# Minibinder mutations against a MarR-type HTH protein

The binder covered a short helical stretch, the end of another helix and nearby loops on an HTH marR-type domain-containing protein from Actinomycetes. This surface mixed small nonpolar side chains with polar groups and exposed backbone. Nothing was measured: all structures and outcomes were computed predictions.

Target sequence: MPGRTPEGDALTDLVLPLFEVAAELESAAMSITDGTSLSPAMWKVLGLVIDEPLTVAEISRRLGNARQSVQRLANVAVETGAAQWQSNPAHKRSPLLALTPVGKANLAELRPRQHRWANAVGGKMGEEELQCLSSHIERLLSTLRDVSINRAQLTVAE

Starting binder, 82 residues: SELEEIIEVLKQAKASGNKKMAYSAVSALKYIIVEKSKDDGDDDSDAAKAMKKLRRKYLRAVENGEDTGEILGEIIKLAESV

Predicted structure:
Amino acid sequence: MPGRTPEGDALTDLVLPLFEVAAELESAAMSITDGTSLSPAMWKVLGLVIDEPLTVAEISRRLGNARQSVQRLANVAVETGAAQWQSNPAHKRSPLLALTPVGKANLAELRPRQHRWANAVGGKMGEEELQCLSSHIERLLSTLRDVSINRAQLTVAE
Amino acid sequence: SELEEIIEVLKQAKASGNKKMAYSAVSALKYIIVEKSKDDGDDDSDAAKAMKKLRRKYLRAVENGEDTGEILGEIIKLAESV
């Protein structure tokens, strides 16, 4: 069995810190949404449709969440009046989720809280450092996806 | 208007007994009425003060499992006066 390369070691060392960052981001979302009508999961879904209505499939792809999970959240959003279904002329079996005035107001209530959190963390790290980190994260994500596609094709042979 | 649309959602929630819809609509009304007051100046308007008080009463009733119908009616009446 071949040993891990120095590059493989460096990637491996990155894994737990990335999971810890994700956990801290979720903890922040829980704090920001506390005492409001929105959960962190609902906030993510409704946030994606601020500028334009989207299908459940498109929301699922952008969040990286299972379609079933997004469908459930979308149905709850419609049930609570925060969102509504719109017809999709391009694809009648895939309706668009759109914000209502209720949903827009519910999201707007979170904005000052999110801004305070973002400004506090961003101020300690600085704009240039965060932009550089964002570029590296984008590259890592792209690389992970490319490797996953190749592995999925090879695993069918077994 | 957006305010009128949110009021109609709250009326629907009250009539149907949909508690989650009521919660979302009350939150939306409080945000709109309070933020509208700030745009007119630094001080809360009488409507914004009344809305904050009614929302606290509503949330307490929800926590205690009490009926909210009368409180929701008061919130609707206030929002219609704005």
């Amino acid at each position: 069995m071949p040993g891990r390369t120095p590059e493989g070691d460096a990637l491996t060392d990155l894994v737990l810190p990335l999971f810890e960052v994700a956990a801290e981001l979720e903890s922040a979302a829980m704090s920001i949404t506390d005492g409001t009508s929105l959960s962190p999961a609902m906030w993510k879904v409704l946030g994606l449709v601020i500028d334009e209505p989207l299908t459940v499939a498109e929301i699922s792809r952008r969040l990286g969440n299972a379609r079933q999970s997004v469908q459930r959240l979308a149905n709850v959003a419609v049930e609570t009046g925060a969102a509504q279904w719109q017809s999709n002329p391009a694809h009648k079996r895939s309706p668009l989720l759109a914000l209502t005035p209720v949903g827009k107001a519910n999201l707007a209530e979170l904005r000052p809280r999110q801004h305070r959190w973002a400004n506090a963390v961003g101020g300690k790290m600085g704009e240039e450092e965060l932009q550089c980190l964002s570029s590296h994260i984008e590259r890592l994500l792209s690389t992970l996806r490319d490797v996953s596609i190749n592995r999925a094709q090879l695993t069918v042979a077994e | 208007s957006e305010l009128e649309e949110i009021i109609e959602v709250l009326k629907q929630a009250k009539a149907s007994g949909n508690k989650k819809m009521a919660y979302s609509a009350v939150s939306a009304l409080k945000y709109i009425i309070v933020e509208k007051s700030k745009d007119d100046g630094d001080d809360d308007s009488d409507a914004a003060k009344a809305m904050k008080k009614l929302r606290r009463k509503y949330l307490r009733a929800v926590e205690n499992g009490e009926d909210t119908g009368e409180i929701l009616g008061e919130i609707i009446k206030l929002a219609e006066s704005v």

Initially, binder helix 1 rested on target Pro101 and Val102, while helix 2 spanned target Ser37, Thr80 and the stretch from Val102 to Glu109. All mutations were in the binder, each variant built on the current lead, the best design so far.

## p.Asn18Asp, p.Ser24His, p.Ile32Trp

Relative to the starting design, these mutations lowered predicted affinity. Binder His24 gained a hydrogen bond to the backbone of target Ser37, but Trp32 lost isoleucine's contact with target Ala105. Binder Asp18 lost the bond to the backbone of target Glu79, probably because a carboxylate cannot replace an amide donor.

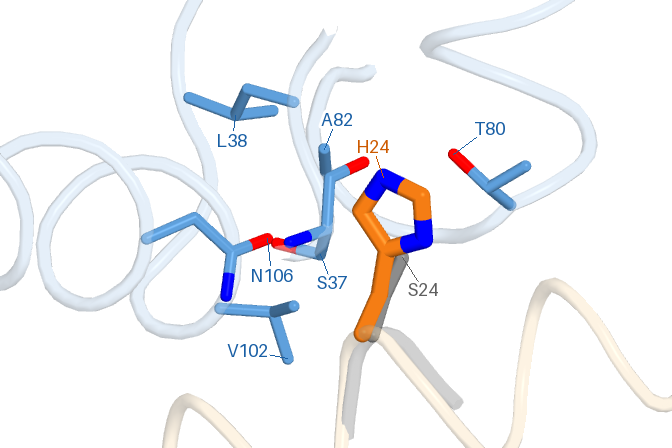
p.Ser24His near target Ser37, Thr80 and Asn106, with the old side chain gray, the new orange and target residues blue. Dashes in these pictures mark polar contacts in a single prediction; the description keeps to bonds found in a majority of the models.

## p.Lys20Asn, p.Met21Leu, p.Ser37Asp

This change made the modelled hold on the target much looser. Binder Asn20 still met target Thr80, but Leu21 only grazed it, perhaps lacking methionine's reach. Binder position 37 stayed outside the interface. Elsewhere, binder Lys30 paired with target Glu109 but approached the like-charged target Arg113.

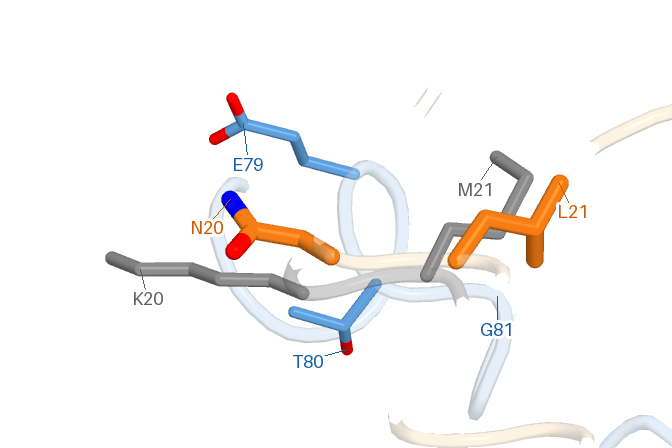
p.Met21Leu and p.Lys20Asn near target Glu79, Thr80 and Gly81.

## p.Val9Ser, p.Ser24Asn

This variant was a stronger predicted binder and became the current lead. Binder Asn24 kept its backbone hydrogen bond to target Asn106 and added bonds to the side chain and backbone of target Thr80. Its amide, both donor and acceptor, may have outweighed the smaller Ser9's retreat from target Val102, although neither mutation was tested alone.

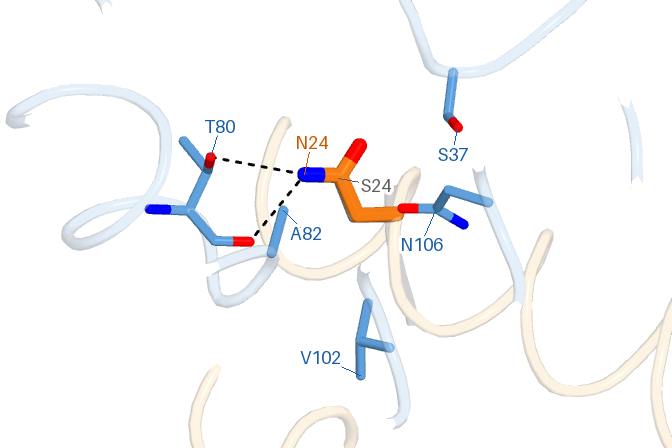
p.Ser24Asn among target Ser37, Thr80 and Asn106.

## p.Asn24Gly, p.Ala25Ser, p.Ala28Ile

With these mutations introduced, binding was predicted to weaken greatly. No reliable bound arrangement emerged. Glycine removed the amide that had bonded target Thr80 and may have destabilized helix 2, while isoleucine added bulk where binder Ala28 had met target Val102.

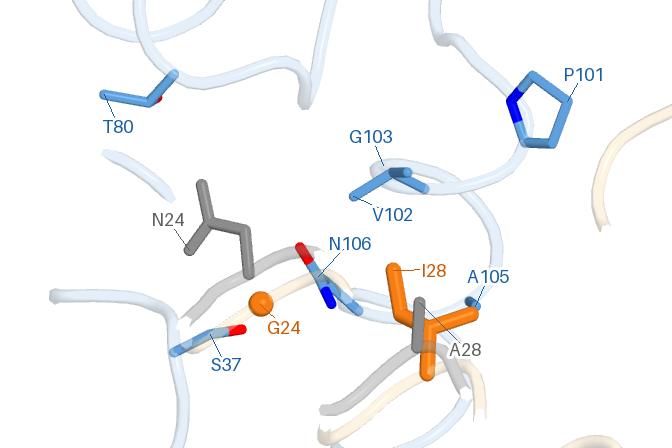
p.Asn24Gly and p.Ala28Ile laid onto the earlier pose, near target Thr80, Val102 and Asn106.

## p.Glu2Ile, p.Met21Asn, p.Asn24Gln

Relative to the current lead, this trio sharply lowered computed affinity. The binder could not be placed with confidence. Binder Asn21 may have been too short to reproduce methionine's packing against target Thr80 and Gly81, and Gln24 too long to preserve asparagine's hydrogen bonds.

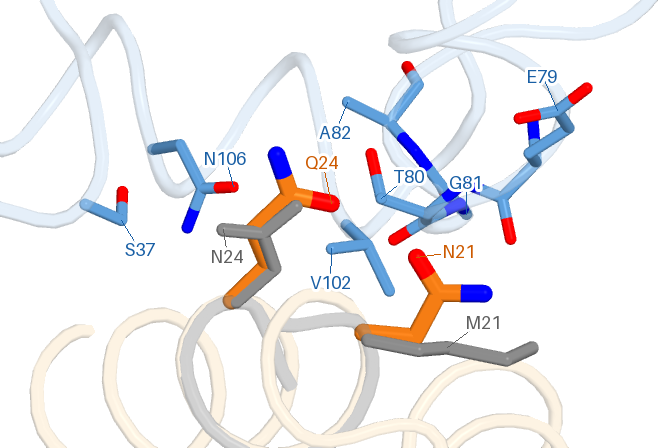
p.Asn24Gln and p.Met21Asn laid onto the earlier pose, near target Thr80 and Gly81.

## p.Asn24Ala, p.Asn64Lys

The predicted hold was neither tighter nor looser, and the current lead stayed. Binder Ala24 lost the bonds to target Thr80 but kept its backbone bond to target Asn106; position 64 remained off the interface. The contacts did not explain why the loss was tolerated.

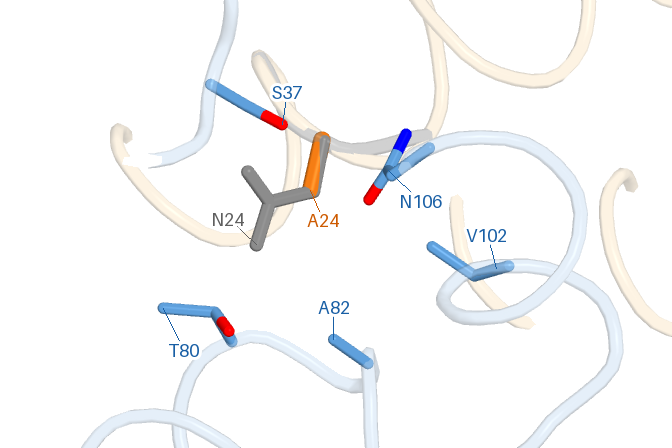
p.Asn24Ala near target Ser37, Thr80 and Asn106.

## p.Glu2Met, p.Tyr23Arg, p.Ala25Met

This variant was a far weaker predicted binder. Its placement was uncertain, leaving the cause open. Arginine removed the binder ring that had rested on target Ser37, and Met25 might have crowded target Val102, which alanine had only brushed.

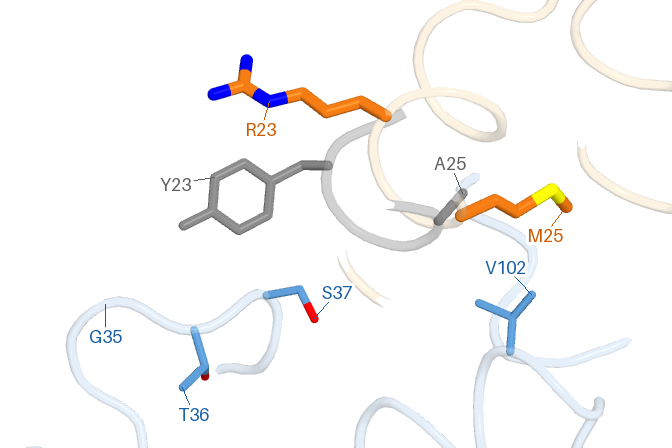
p.Tyr23Arg and p.Ala25Met with target Gly35, Thr36, Ser37 and Val102.

## p.Asn24Ser, p.Ser45Asp, p.Leu59Lys

With these mutations, binding was expected to stay about the same, and none was kept. Binder Ser24 gave up the bonds to target Thr80, and Asp45 made no lasting contact. In possible compensation, binder Lys59 bonded to the backbone of target Gly35, and binder Tyr31 and Ile32 regained target Glu109 and Ala105, respectively.

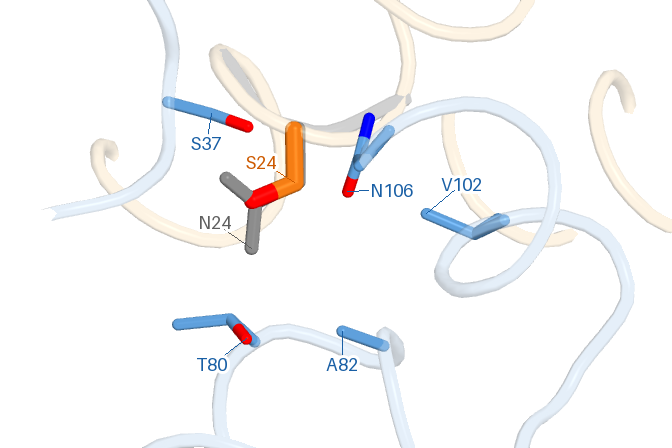
p.Asn24Ser near target Ser37, Thr80 and Asn106.

## p.Glu2Asp, p.Ser9Gln, p.Ile32Tyr

Against the current lead, these mutations lowered predicted affinity. Binder Asp2 still lay against target Pro101, and position 32 remained unengaged. The longer Gln9 reached target Gly81 and Val102, hydrogen bonding to the glycine's backbone, so the contacts offered no clear reason for the decline.

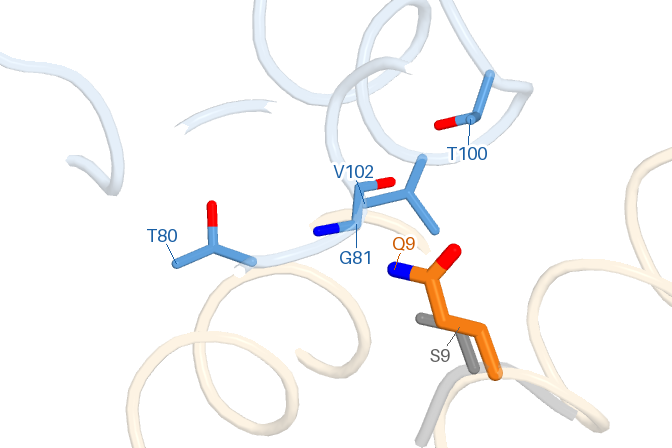
p.Ser9Gln near target Gly81 and Val102.

## p.Glu2Asp, p.Met21Gln, p.Glu63Lys

This change tightened the modelled hold, and all three mutations entered the current lead. Binder Asp2 stayed on target Pro101, Gln21 retained packing against target Thr80 but not Gly81, and Lys63 made no persistent contact. Glutamine may have suited this polar edge while roughly matching methionine's length, but no new contact accounted for the gain.

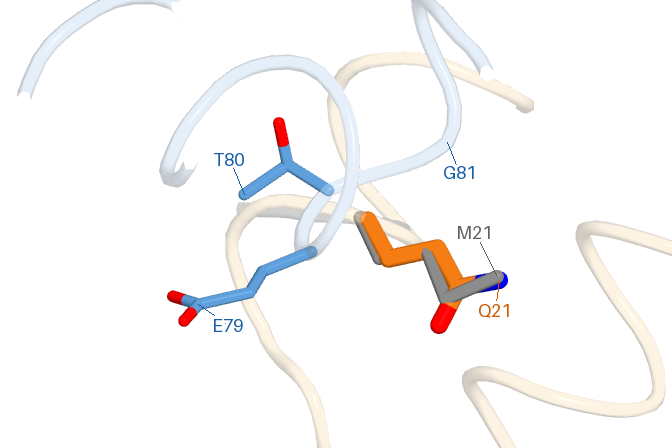
p.Met21Gln near target Glu79, Thr80 and Gly81.

## p.Ser9Glu, p.Lys20Leu, p.Tyr23Arg

This variant was a weaker predicted binder. Binder Glu9 settled against target Gly81 and Val102, and Arg23 bonded to the backbone of target Gly35. However, Leu20, lacking lysine's amine, lost the bond to the backbone of target Ser37, and binder Asn18 lost its bond to target Glu79. Those losses may have outweighed the gains.

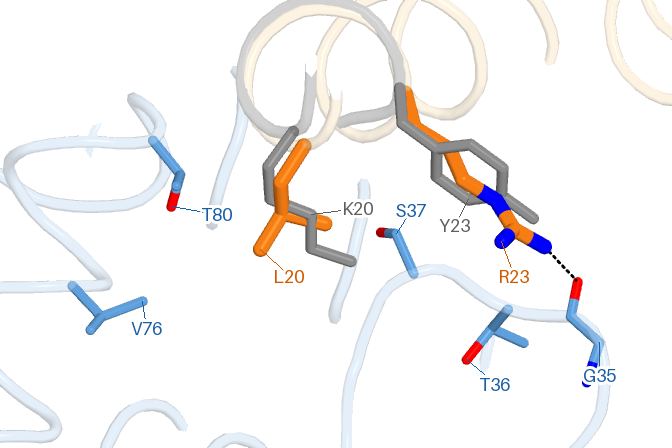
p.Tyr23Arg and p.Lys20Leu near target Gly35, Ser37 and Thr80.

## p.Ala25Val, p.Ala28Ile, p.Tyr31Gly

Introducing these mutations was predicted to weaken binding. Binder Val25 pressed against target Val102, while position 28 shifted from there to target Ala105 and Asn106. Gly31 lost tyrosine's coverage of target Ala105, Ala108 and Glu109, and binder Lys20 and Tyr23 lost their contacts too, suggesting that helix 2 sat differently.

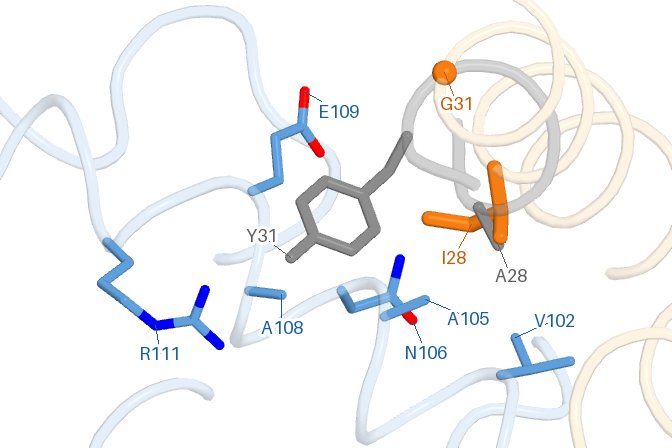
p.Ala28Ile and p.Tyr31Gly near target Val102, Ala105 and Glu109.

## p.Ile6Tyr, p.Ala28Val, p.Tyr31Phe

Compared with the current lead, computed affinity fell steeply with this trio. No trustworthy complex resulted. Larger side chains at binder positions 6 and 28 may have crowded target Pro101 and Val102, though the loss of binder Tyr31's hydroxyl could also have mattered.

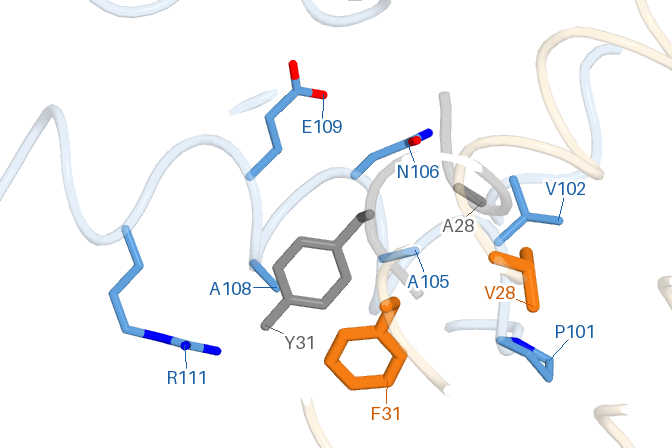
p.Tyr31Phe and p.Ala28Val with target Val102, Ala105 and Glu109.

## p.Glu5Gln, p.Tyr23Trp, p.Arg55Lys

This change gave a tighter predicted hold and was carried forward in full. Binder Gln5 stayed on target Pro101, while Trp23's broader ring covered target Thr36 as well as Ser37. Binder Lys55 formed a salt bridge with target Glu109, whereas arginine had only skimmed target Gly35. Binder Asn24 also gained a hydrogen bond to target Ser37. Any of these could have contributed.

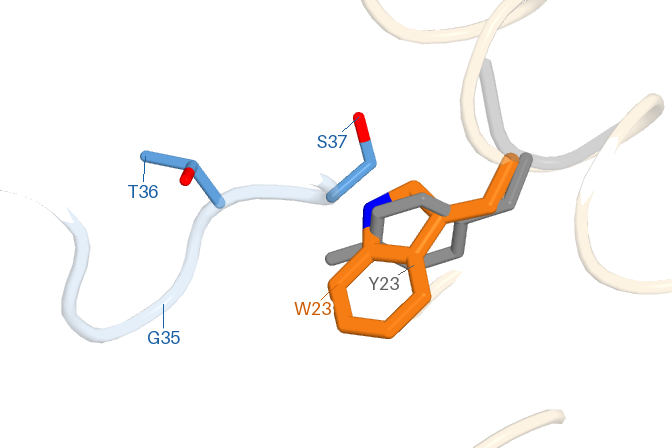
p.Tyr23Trp beside target Gly35, Thr36 and Ser37.

## p.Asp2Glu, p.Ala28Leu, p.Ile32His

This variant was a much weaker predicted binder. It had no dependable placement. Earlier leads had tolerated binder Glu2, so likelier causes were Leu28 crowding target Val102 or polar His32 replacing isoleucine near target Ala105.

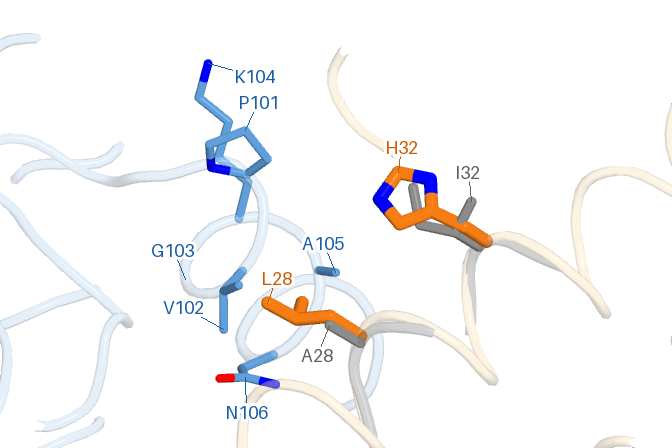
p.Ala28Leu and p.Ile32His laid onto the earlier pose, near target Val102 and Ala105.

## p.Asp2Ser, p.Gln21Arg, p.Asn24Asp

With these mutations, binding was expected to weaken severely. The bound geometry was unresolved. Binder Asp24 would have put a negative charge, without asparagine's donor group, beside the backbone of target Thr80, and Arg21 added bulk and charge nearby. Either might have disrupted the fit.

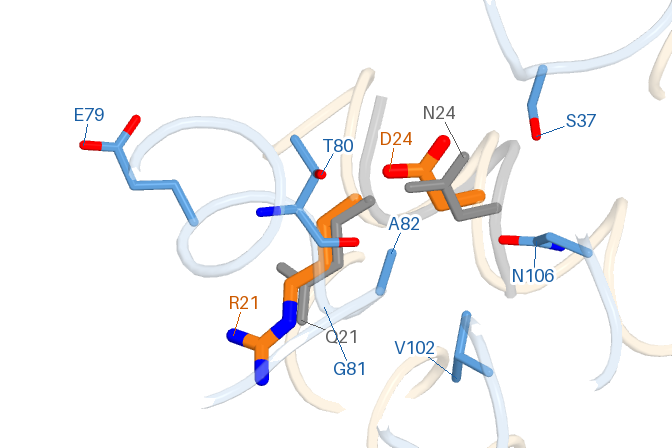
p.Asn24Asp and p.Gln21Arg laid onto the earlier pose, near target Ser37, Thr80 and Asn106.

## The resulting design

The best design carried p.Glu2Asp, p.Glu5Gln, p.Val9Ser, p.Met21Gln, p.Tyr23Trp, p.Ser24Asn, p.Arg55Lys and p.Glu63Lys. It was predicted to bind far better than the start, with a confidently modelled interface.

Final sequence: SDLEQIIESLKQAKASGNKKQAWNAVSALKYIIVEKSKDDGDDDSDAAKAMKKLKRKYLRAVKNGEDTGEILGEIIKLAESV

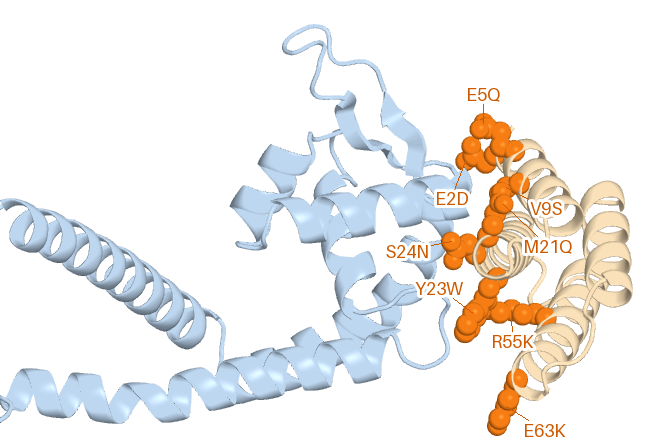
The final complex, target pale blue and binder pale orange, with side chains that differ from the start as orange spheres.

The predictions favored hydrogen-bonding side chains toward target Ser37, Glu79 and Thr80, supplied by binder Asn18, Lys20 and Asn24, with Gln21 packing alongside. They also favored aromatic binder residues: Trp23 over target Thr36 and Ser37, and Tyr31 over target Ala105, Ala108 and Glu109. Binder Lys55 offered that glutamate a positive charge, while binder Asp2, Gln5, Ile6 and the small Ala28 covered target Pro101 and Val102.

Because mutations came in groups, the cautions were inferences. Every variant enlarging binder Ala25 or Ala28, placing a ring at position 32 or putting arginine at 23 fared worse. At binder position 24, the predictions tolerated alanine and serine but disfavored variants carrying glycine, histidine, glutamine or aspartate.